A helical minibinder for an Erf-like ssDNA annealing protein

We start with a 64-residue minibinder that lays two helices, and the loop between them, against an Erf-like ssDNA annealing protein. Every structure here is computed, and every statement about binding is inferred from those models without any measurement.

The target: MDKFRLLEASDIEVKVKQVKQNGAVLLLYKTARTDMDILDETVGSENWTNDYREIKGNLYCGIAIREGDAWTWKWDCGIESREDGEGNEKKGEASDAFKRAGFRWGIGRELYTAPFIWVPSEKMNILESNGKFRTFDTFSVEKIAYGDNRRISGLSILNNRTGKRAFVWAMS

The starting binder: SDEEELRRFKRAYARFQRNAAPFMERHHKKGLKGSPADEAEFDELANEMGKFAERFAEIYRRMQ

This is the structural model for those sequences.
């Protein structure tokens, strides 16, 4: 079985993790669609499948890949998120379980090598209410580069509202 | 000189990123919902990074 390709900028979602008065922490995610596209490209749509299993209240997703006449299953558990608002917790849990099963197959593990991502307040809009800080700004990966061992070696992120770079980093 | 100060800053920034890397890897493996201890470590890293950003801006302005 061929190696799964490295994630491109369009395969990566950027989410705001923490907002402080002087800036924000961002994290990188893949989407479940990204995993499906990479599975289709690498093994063919007829050569993979997925399933869900609930064990003691935890939602697991398995991804199976066919090699020859044998199917191999790799399973992982999703985490329910309340931050998606009312009614979205189960969708988030299933999507998370699928992405985690994809990580078990090696899809997108390069994200583990991402740097700590900080955007200073001068490059974004931060709102305060009752001592809490938030932003409505969203961000996207502009460029991503890889070095040895599939490690991220360069990264630039745009603030979608301003159209300008909010973070630039290169491995020394 | 400003050039030597910038080189020292870049080395310190690279060291910070190397020191944060194991945390980022563990977090990505666990997913985004971390423990209260994970949130506190994010706070500490963010505070340190904010200081780096302020220091870099100051050095850059002097070199213009």
């Amino acid at each position: 079985m061929d190696k799964f390709r490295l994630l491109e900028a369009s395969d990566i979602e950027v989410k705001v993790k923490q907002v402080k008065q002087n800036g924000a922490v961002l994290l990188l995610y893949k989407t479940a669609r990204t995993d499906m596209d990479i599975l289709d490209e690498t093994v063919g749509s007829e050569n993979w499948t997925n399933d869900y299993r609930e064990i003691k209240g935890n939602l697991y997703c398995g991804i199976a890949i066919r090699e020859g006449d044998a199917w191999t299953w790799k399973w992982d558990c999703g985490i329910e998120s309340r931050e998606d608002g009312e009614g979205n917790e189960k969708k988030g849990e299933a999507s998370d379980a699928f992405k985690r099963a994809g990580f078990r197959w090696g899809i997108g593990r390069e994200l583990y090598t991402a740097p700590f991502i900080w955007v200073p307040s001068e490059k974004m809009n931060i709102l305060e209410s009752n001592g809490k800080f938030r932003t409505f700004d969203t961000f996207s990966v502009e460029k991503i580069a890889y070095g040895d061992n599939r490690r991220i070696s360069g990264l630039s992120i745009l603030n979608n509202r301003t159209g300008k770079r909010a973070f630039v980093w290169a491995m020394s | 000189s400003d050039e030597e100060e910038l080189r020292r800053f870049k080395r310190a920034y690279a060291r910070f990123q190397r020191n944060a890397a194991p945390f980022m890897e563990r977090h990505h493996k666990k997913g985004l919902k971390g423990s209260p201890a994970d949130e506190a470590e994010f706070d500490e890293l963010a505070n340190e990074m904010g200081k780096f950003a302020e220091r870099f801006a100051e050095i850059y302005r002097r070199m213009q």

Both helices meet the target's F116, surrounding it with binder residues F16, Q17, M24, F42, L45 and M49. Helix 1 also runs past the target's L111 and Y112, while helix 2 meets its K17, K20 and W118. Each variant mutates the best binder so far, which we call the incumbent, and is compared with it.

1. We begin with A to L at position 46, where the helix 2 alanine rests against the target's K20 and W118. Predicted affinity falls steeply. The variant cannot be placed reliably on the target, so we have no new contacts to read, but leucine probably needs more room than this spot offers.

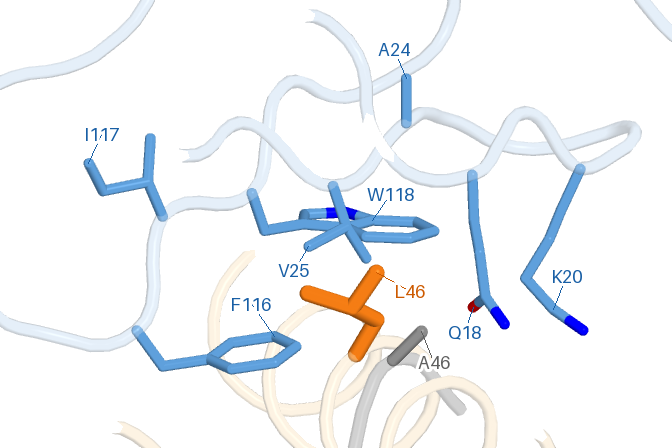
A (gray) to L (orange) at position 46, overlaid on the incumbent's pose, with target K20, F116 and W118 in blue. Only one of the repeated predictions is pictured each time, with dashes for its possible hydrogen bonds; the text counts only contacts that most of the models share.

2. Next come two mutations in helix 1: H to Y at position 27 and K to R at position 29. The histidine touches target L27; the lysine touches target Y112 and hydrogen-bonds through its backbone to R100. This variant is predicted to bind far better and becomes the incumbent. Y27 lies against target K17 and hydrogen-bonds to it, R29 keeps the lysine's contacts, and binder H28 gains a hydrogen bond to the backbone of target L111. The new bonds may explain the gain, though we cannot divide the credit between the mutations.

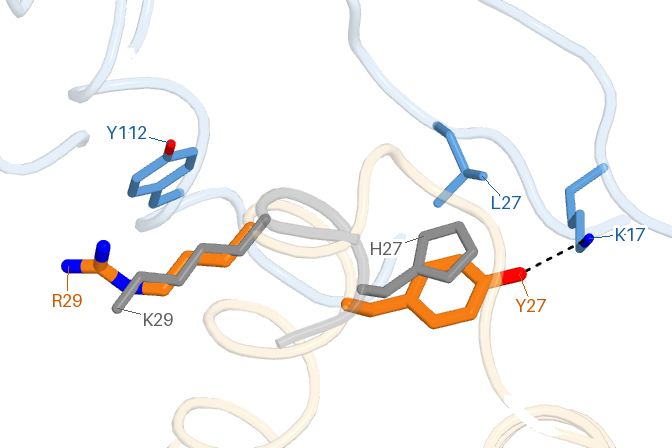
H to Y at position 27 and K to R at position 29, with target K17, L27 and Y112.

3. In the loop we have G to L at position 31, where glycine only grazes target R100. Predicted affinity falls. The leucine reaches target L27 and other contacts form, but binder Y13, F16 and Q17 lose touch with target W169, F116 and P115, respectively. Replacing a flexible glycine may shift how helix 1 sits.

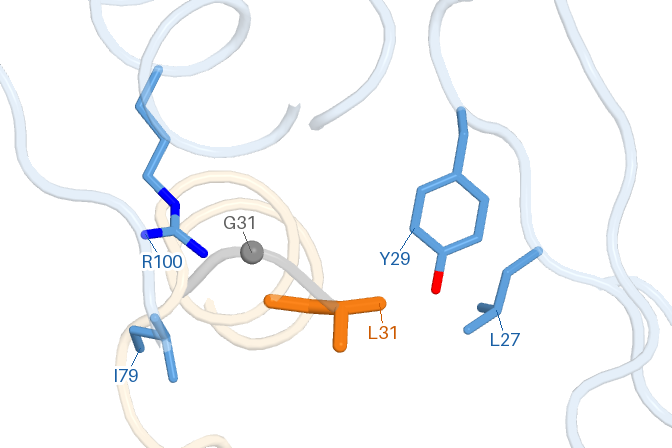
G to L at position 31, with target L27, Y29 and R100.

4. Next door is L to M at position 32, whose leucine leans on target L27. The variant is predicted to bind worse. Methionine touches both L27 and Y29, but binder H28 loses its hold on target L111, hydrogen bond included, which plausibly outweighs the added contact.

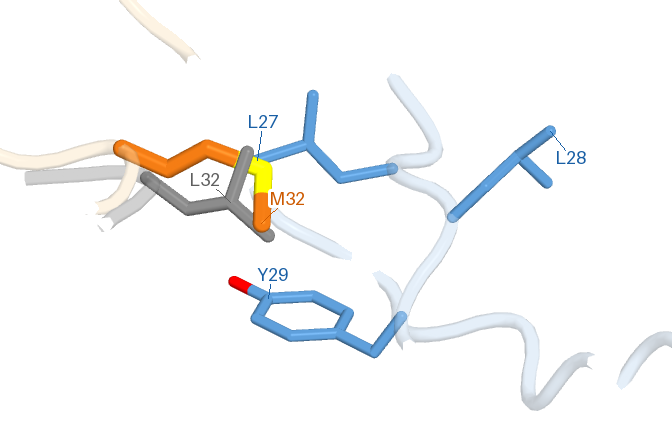
L to M at position 32, with target L27, L28 and Y29.

5. Now take Y to Q at position 27, replacing the tyrosine that lies against target K17 and bonds to it. There is a large fall in predicted affinity. Glutamine finds no lasting partner, although binder H28 and L32 make new hydrogen bonds. This supports a role for the tyrosine itself, whose ring probably both covers the lysine and positions the hydroxyl.

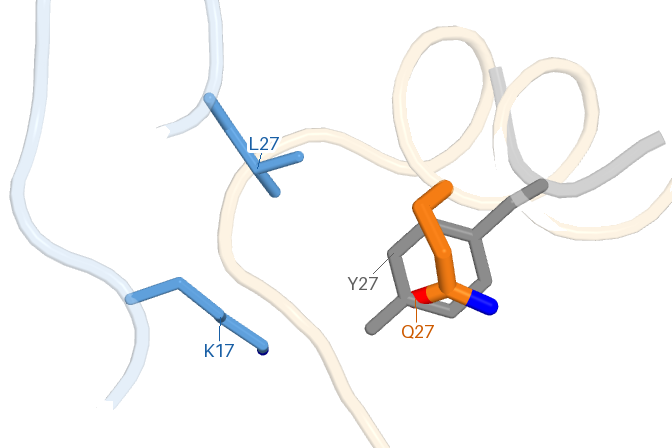
Y to Q at position 27, with target K17 and L27.

6. On helix 2 comes G to Y at position 50, where glycine just brushes target N22 and W118. Predicted affinity falls. Tyrosine spreads over target K20, N22, G23 and W118, while binder D43 trades its salt bridge with K20 for a hydrogen bond to Q18. The ring may be crowding this surface.

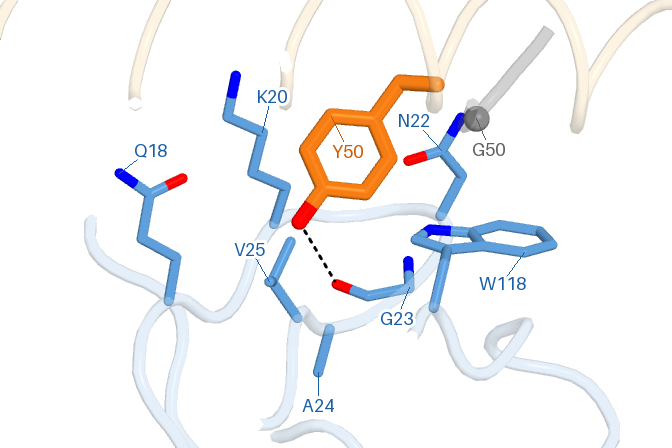
G to Y at position 50, with target K20, N22, G23 and W118.

7. Consider F to L at position 42, whose ring contacts target K17, V25, L27 and F116. Predicted affinity rises, and this is our new incumbent. Leucine touches K17, Q18 and F116, and binder Y27 now reaches target L27. The smaller hydrophobic side chain may let that tyrosine settle closer.

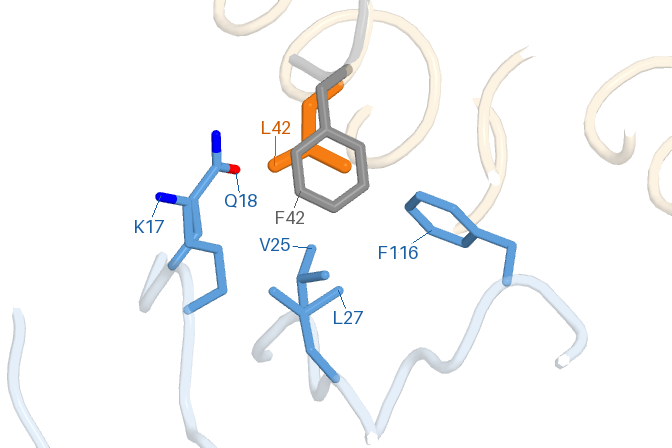
F to L at position 42, with target K17, Q18, L27 and F116.

8. Here R to E at position 29 comes with N to W at position 47. The arginine contacts target Y112 and, through its backbone, R100; the asparagine hydrogen-bonds to target K20. The pair is predicted to bind worse. E29 keeps the arginine's contacts, but W47 hardly reaches K20. The lost bond is a plausible cause, though the charge reversal could also contribute.

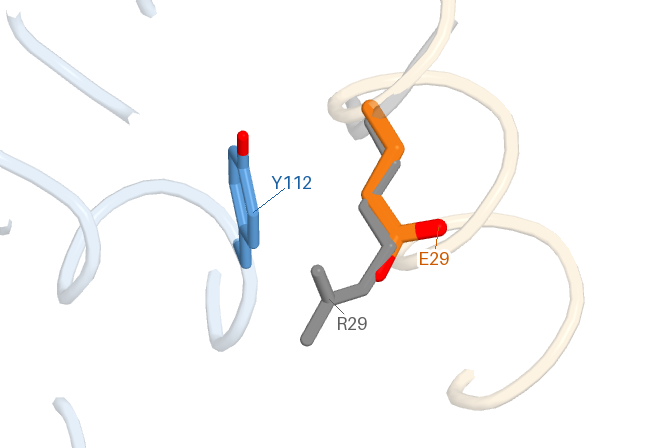
R to E at position 29, with target Y112.

9. Another pair is E to Q at position 39 and L to A at position 45. The glutamate forms a salt bridge with target K17, and the leucine touches target F116. Predicted affinity falls sharply. Q39 only skims the target, A45 still meets F116, and binder H28 loses its bond to target L111. Either the missing charge or thinner cover over F116 could be responsible.

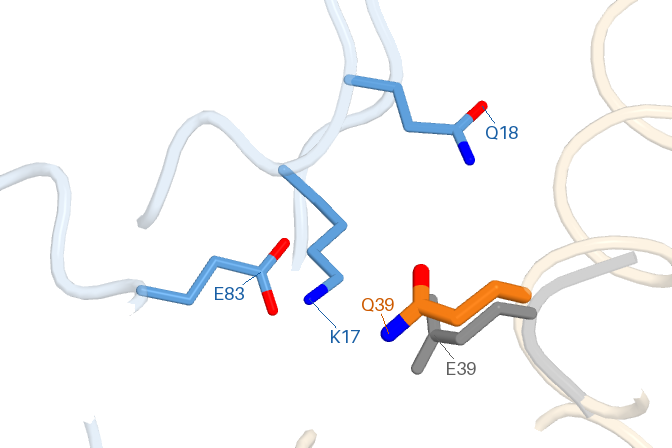
E to Q at position 39, with target K17, Q18 and E83.

10. We turn to M to K at position 49, where methionine lies against target F116 and W118. This variant is predicted to bind far worse. Lysine touches the same rings, but binder Q17 loses its contact with target P115 and its bond to the F116 backbone. Burying a charge against aromatic side chains is probably costly.

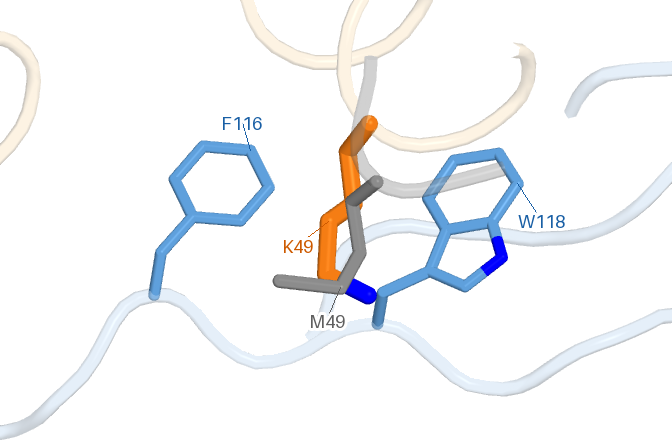
M to K at position 49, with target F116 and W118.

11. With A to D at position 46, we revisit the alanine beside target K20 and W118. Predicted affinity falls a long way. No dependable binding arrangement emerges, so the reason is uncertain. Aspartate might have paired with the lysine, yet it fares like leucine, suggesting that space is the constraint.

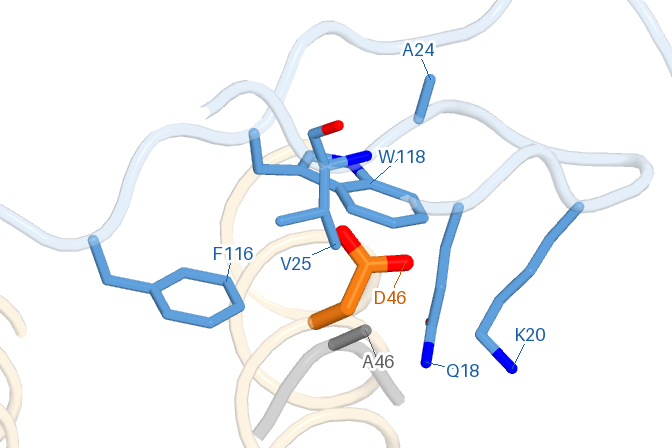
A to D at position 46, overlaid on the incumbent's pose, with target K20, F116 and W118.

12. Next is G to E at position 50, the glycine in faint contact with target N22 and W118. The model has this variant binding worse. Glutamate meets K20, N22 and W118, much as tyrosine did. With two such different side chains both unfavorable, the helix may simply need clearance here.

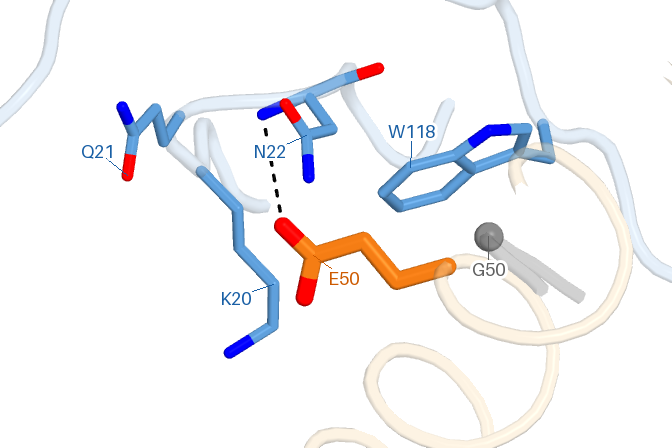
G to E at position 50, with target K20, N22 and W118.

13. Back on helix 1, E to D at position 25 shortens a side chain resting on target Y112. Predicted affinity is about the same, and the incumbent stays. Aspartate scarcely reaches Y112, so that contact seems to contribute little.

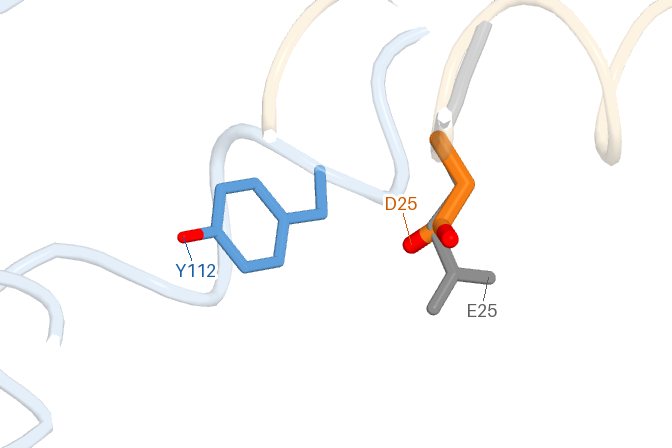
E to D at position 25, with target Y112.

14. Now we have M to A at position 49, again replacing the methionine against target F116 and W118. The variant is predicted to bind better and takes over as incumbent. Alanine keeps both contacts, and binder A46 now touches F116 too, although binder Y13 leaves target W169. A small, uncharged side chain probably lets helix 2 draw closer.

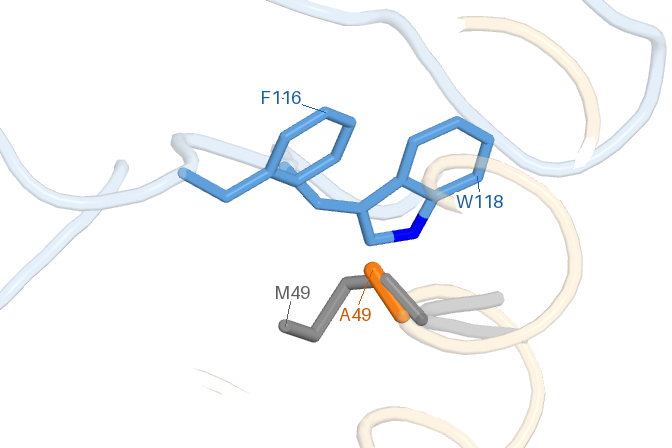
M to A at position 49, with target F116 and W118.

15. One helical turn away is L to Y at position 45, where leucine contacts target F116. Predicted affinity holds roughly steady, so leucine is retained. Tyrosine also lies against F116, suggesting that either large side chain can cover the ring.

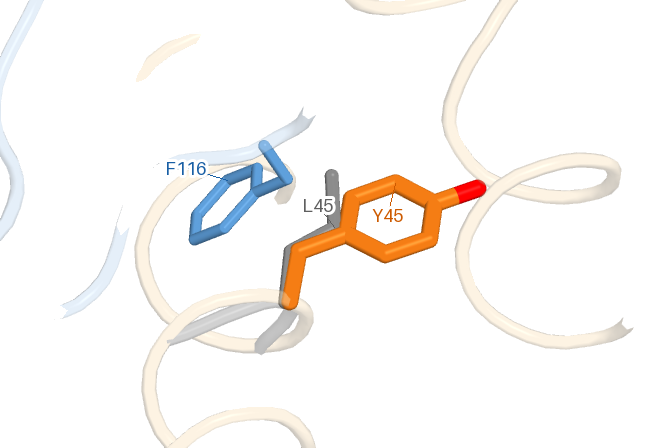
L to Y at position 45, with target F116.

16. Consider E to F at position 25, where the incumbent's glutamate now only grazes target Y112. We see little change in predicted affinity, and the incumbent stands. Phenylalanine rests on Y112, and the backbone hydrogen bond to target R100 passes from binder R29 to K30. This position appears tolerant of both size and charge.

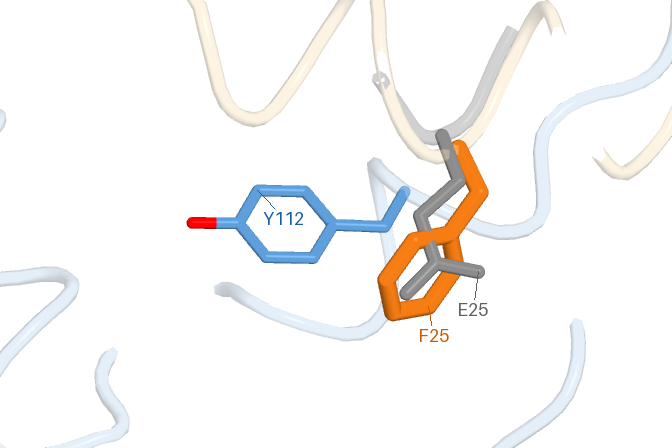
E to F at position 25, with target Y112.

The best design overall is variant 14, which has a confidently modelled interface and is predicted to bind far better than the start. It carries H to Y at position 27, K to R at position 29, F to L at position 42 and M to A at position 49.

Its sequence: SDEEELRRFKRAYARFQRNAAPFMERYHRKGLKGSPADEAELDELANEAGKFAERFAEIYRRMQ

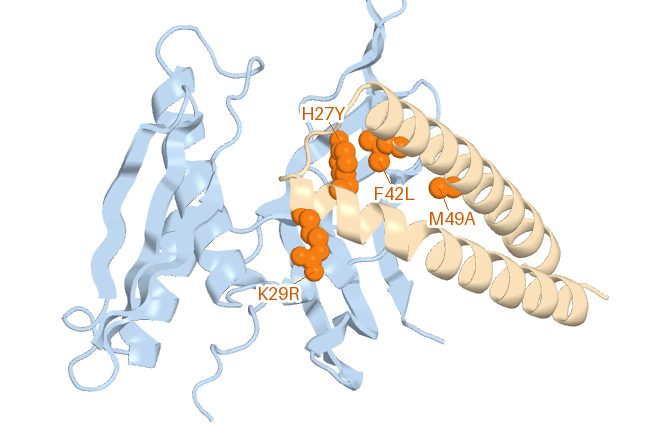
The final complex, with the target pale blue, the binder pale orange and the side chains that differ from the start as orange spheres.

So what does this target want? The predictions favor a close, mostly nonpolar fit around its F116 and W118. On helix 2, that means leucine at 42, leucine or tyrosine at 45, alanine at 46 and 49, and glycine at 50. Binder F16, Q17 and M24 meet F116 from helix 1, though no variant tests them.

Around that core, the favored designs hold target K17 with Y27 and E39, target K20 with D43 and N47, and the backbone of target L111 with H28. Binder position 25 has latitude. The predictions argue against larger side chains at 46 or 50, lysine at 49, glutamine at 27, and replacing the loop's G31 or L32. On this surface, added contact often comes with lower predicted affinity, while trimming a side chain at 42 or 49 raises it.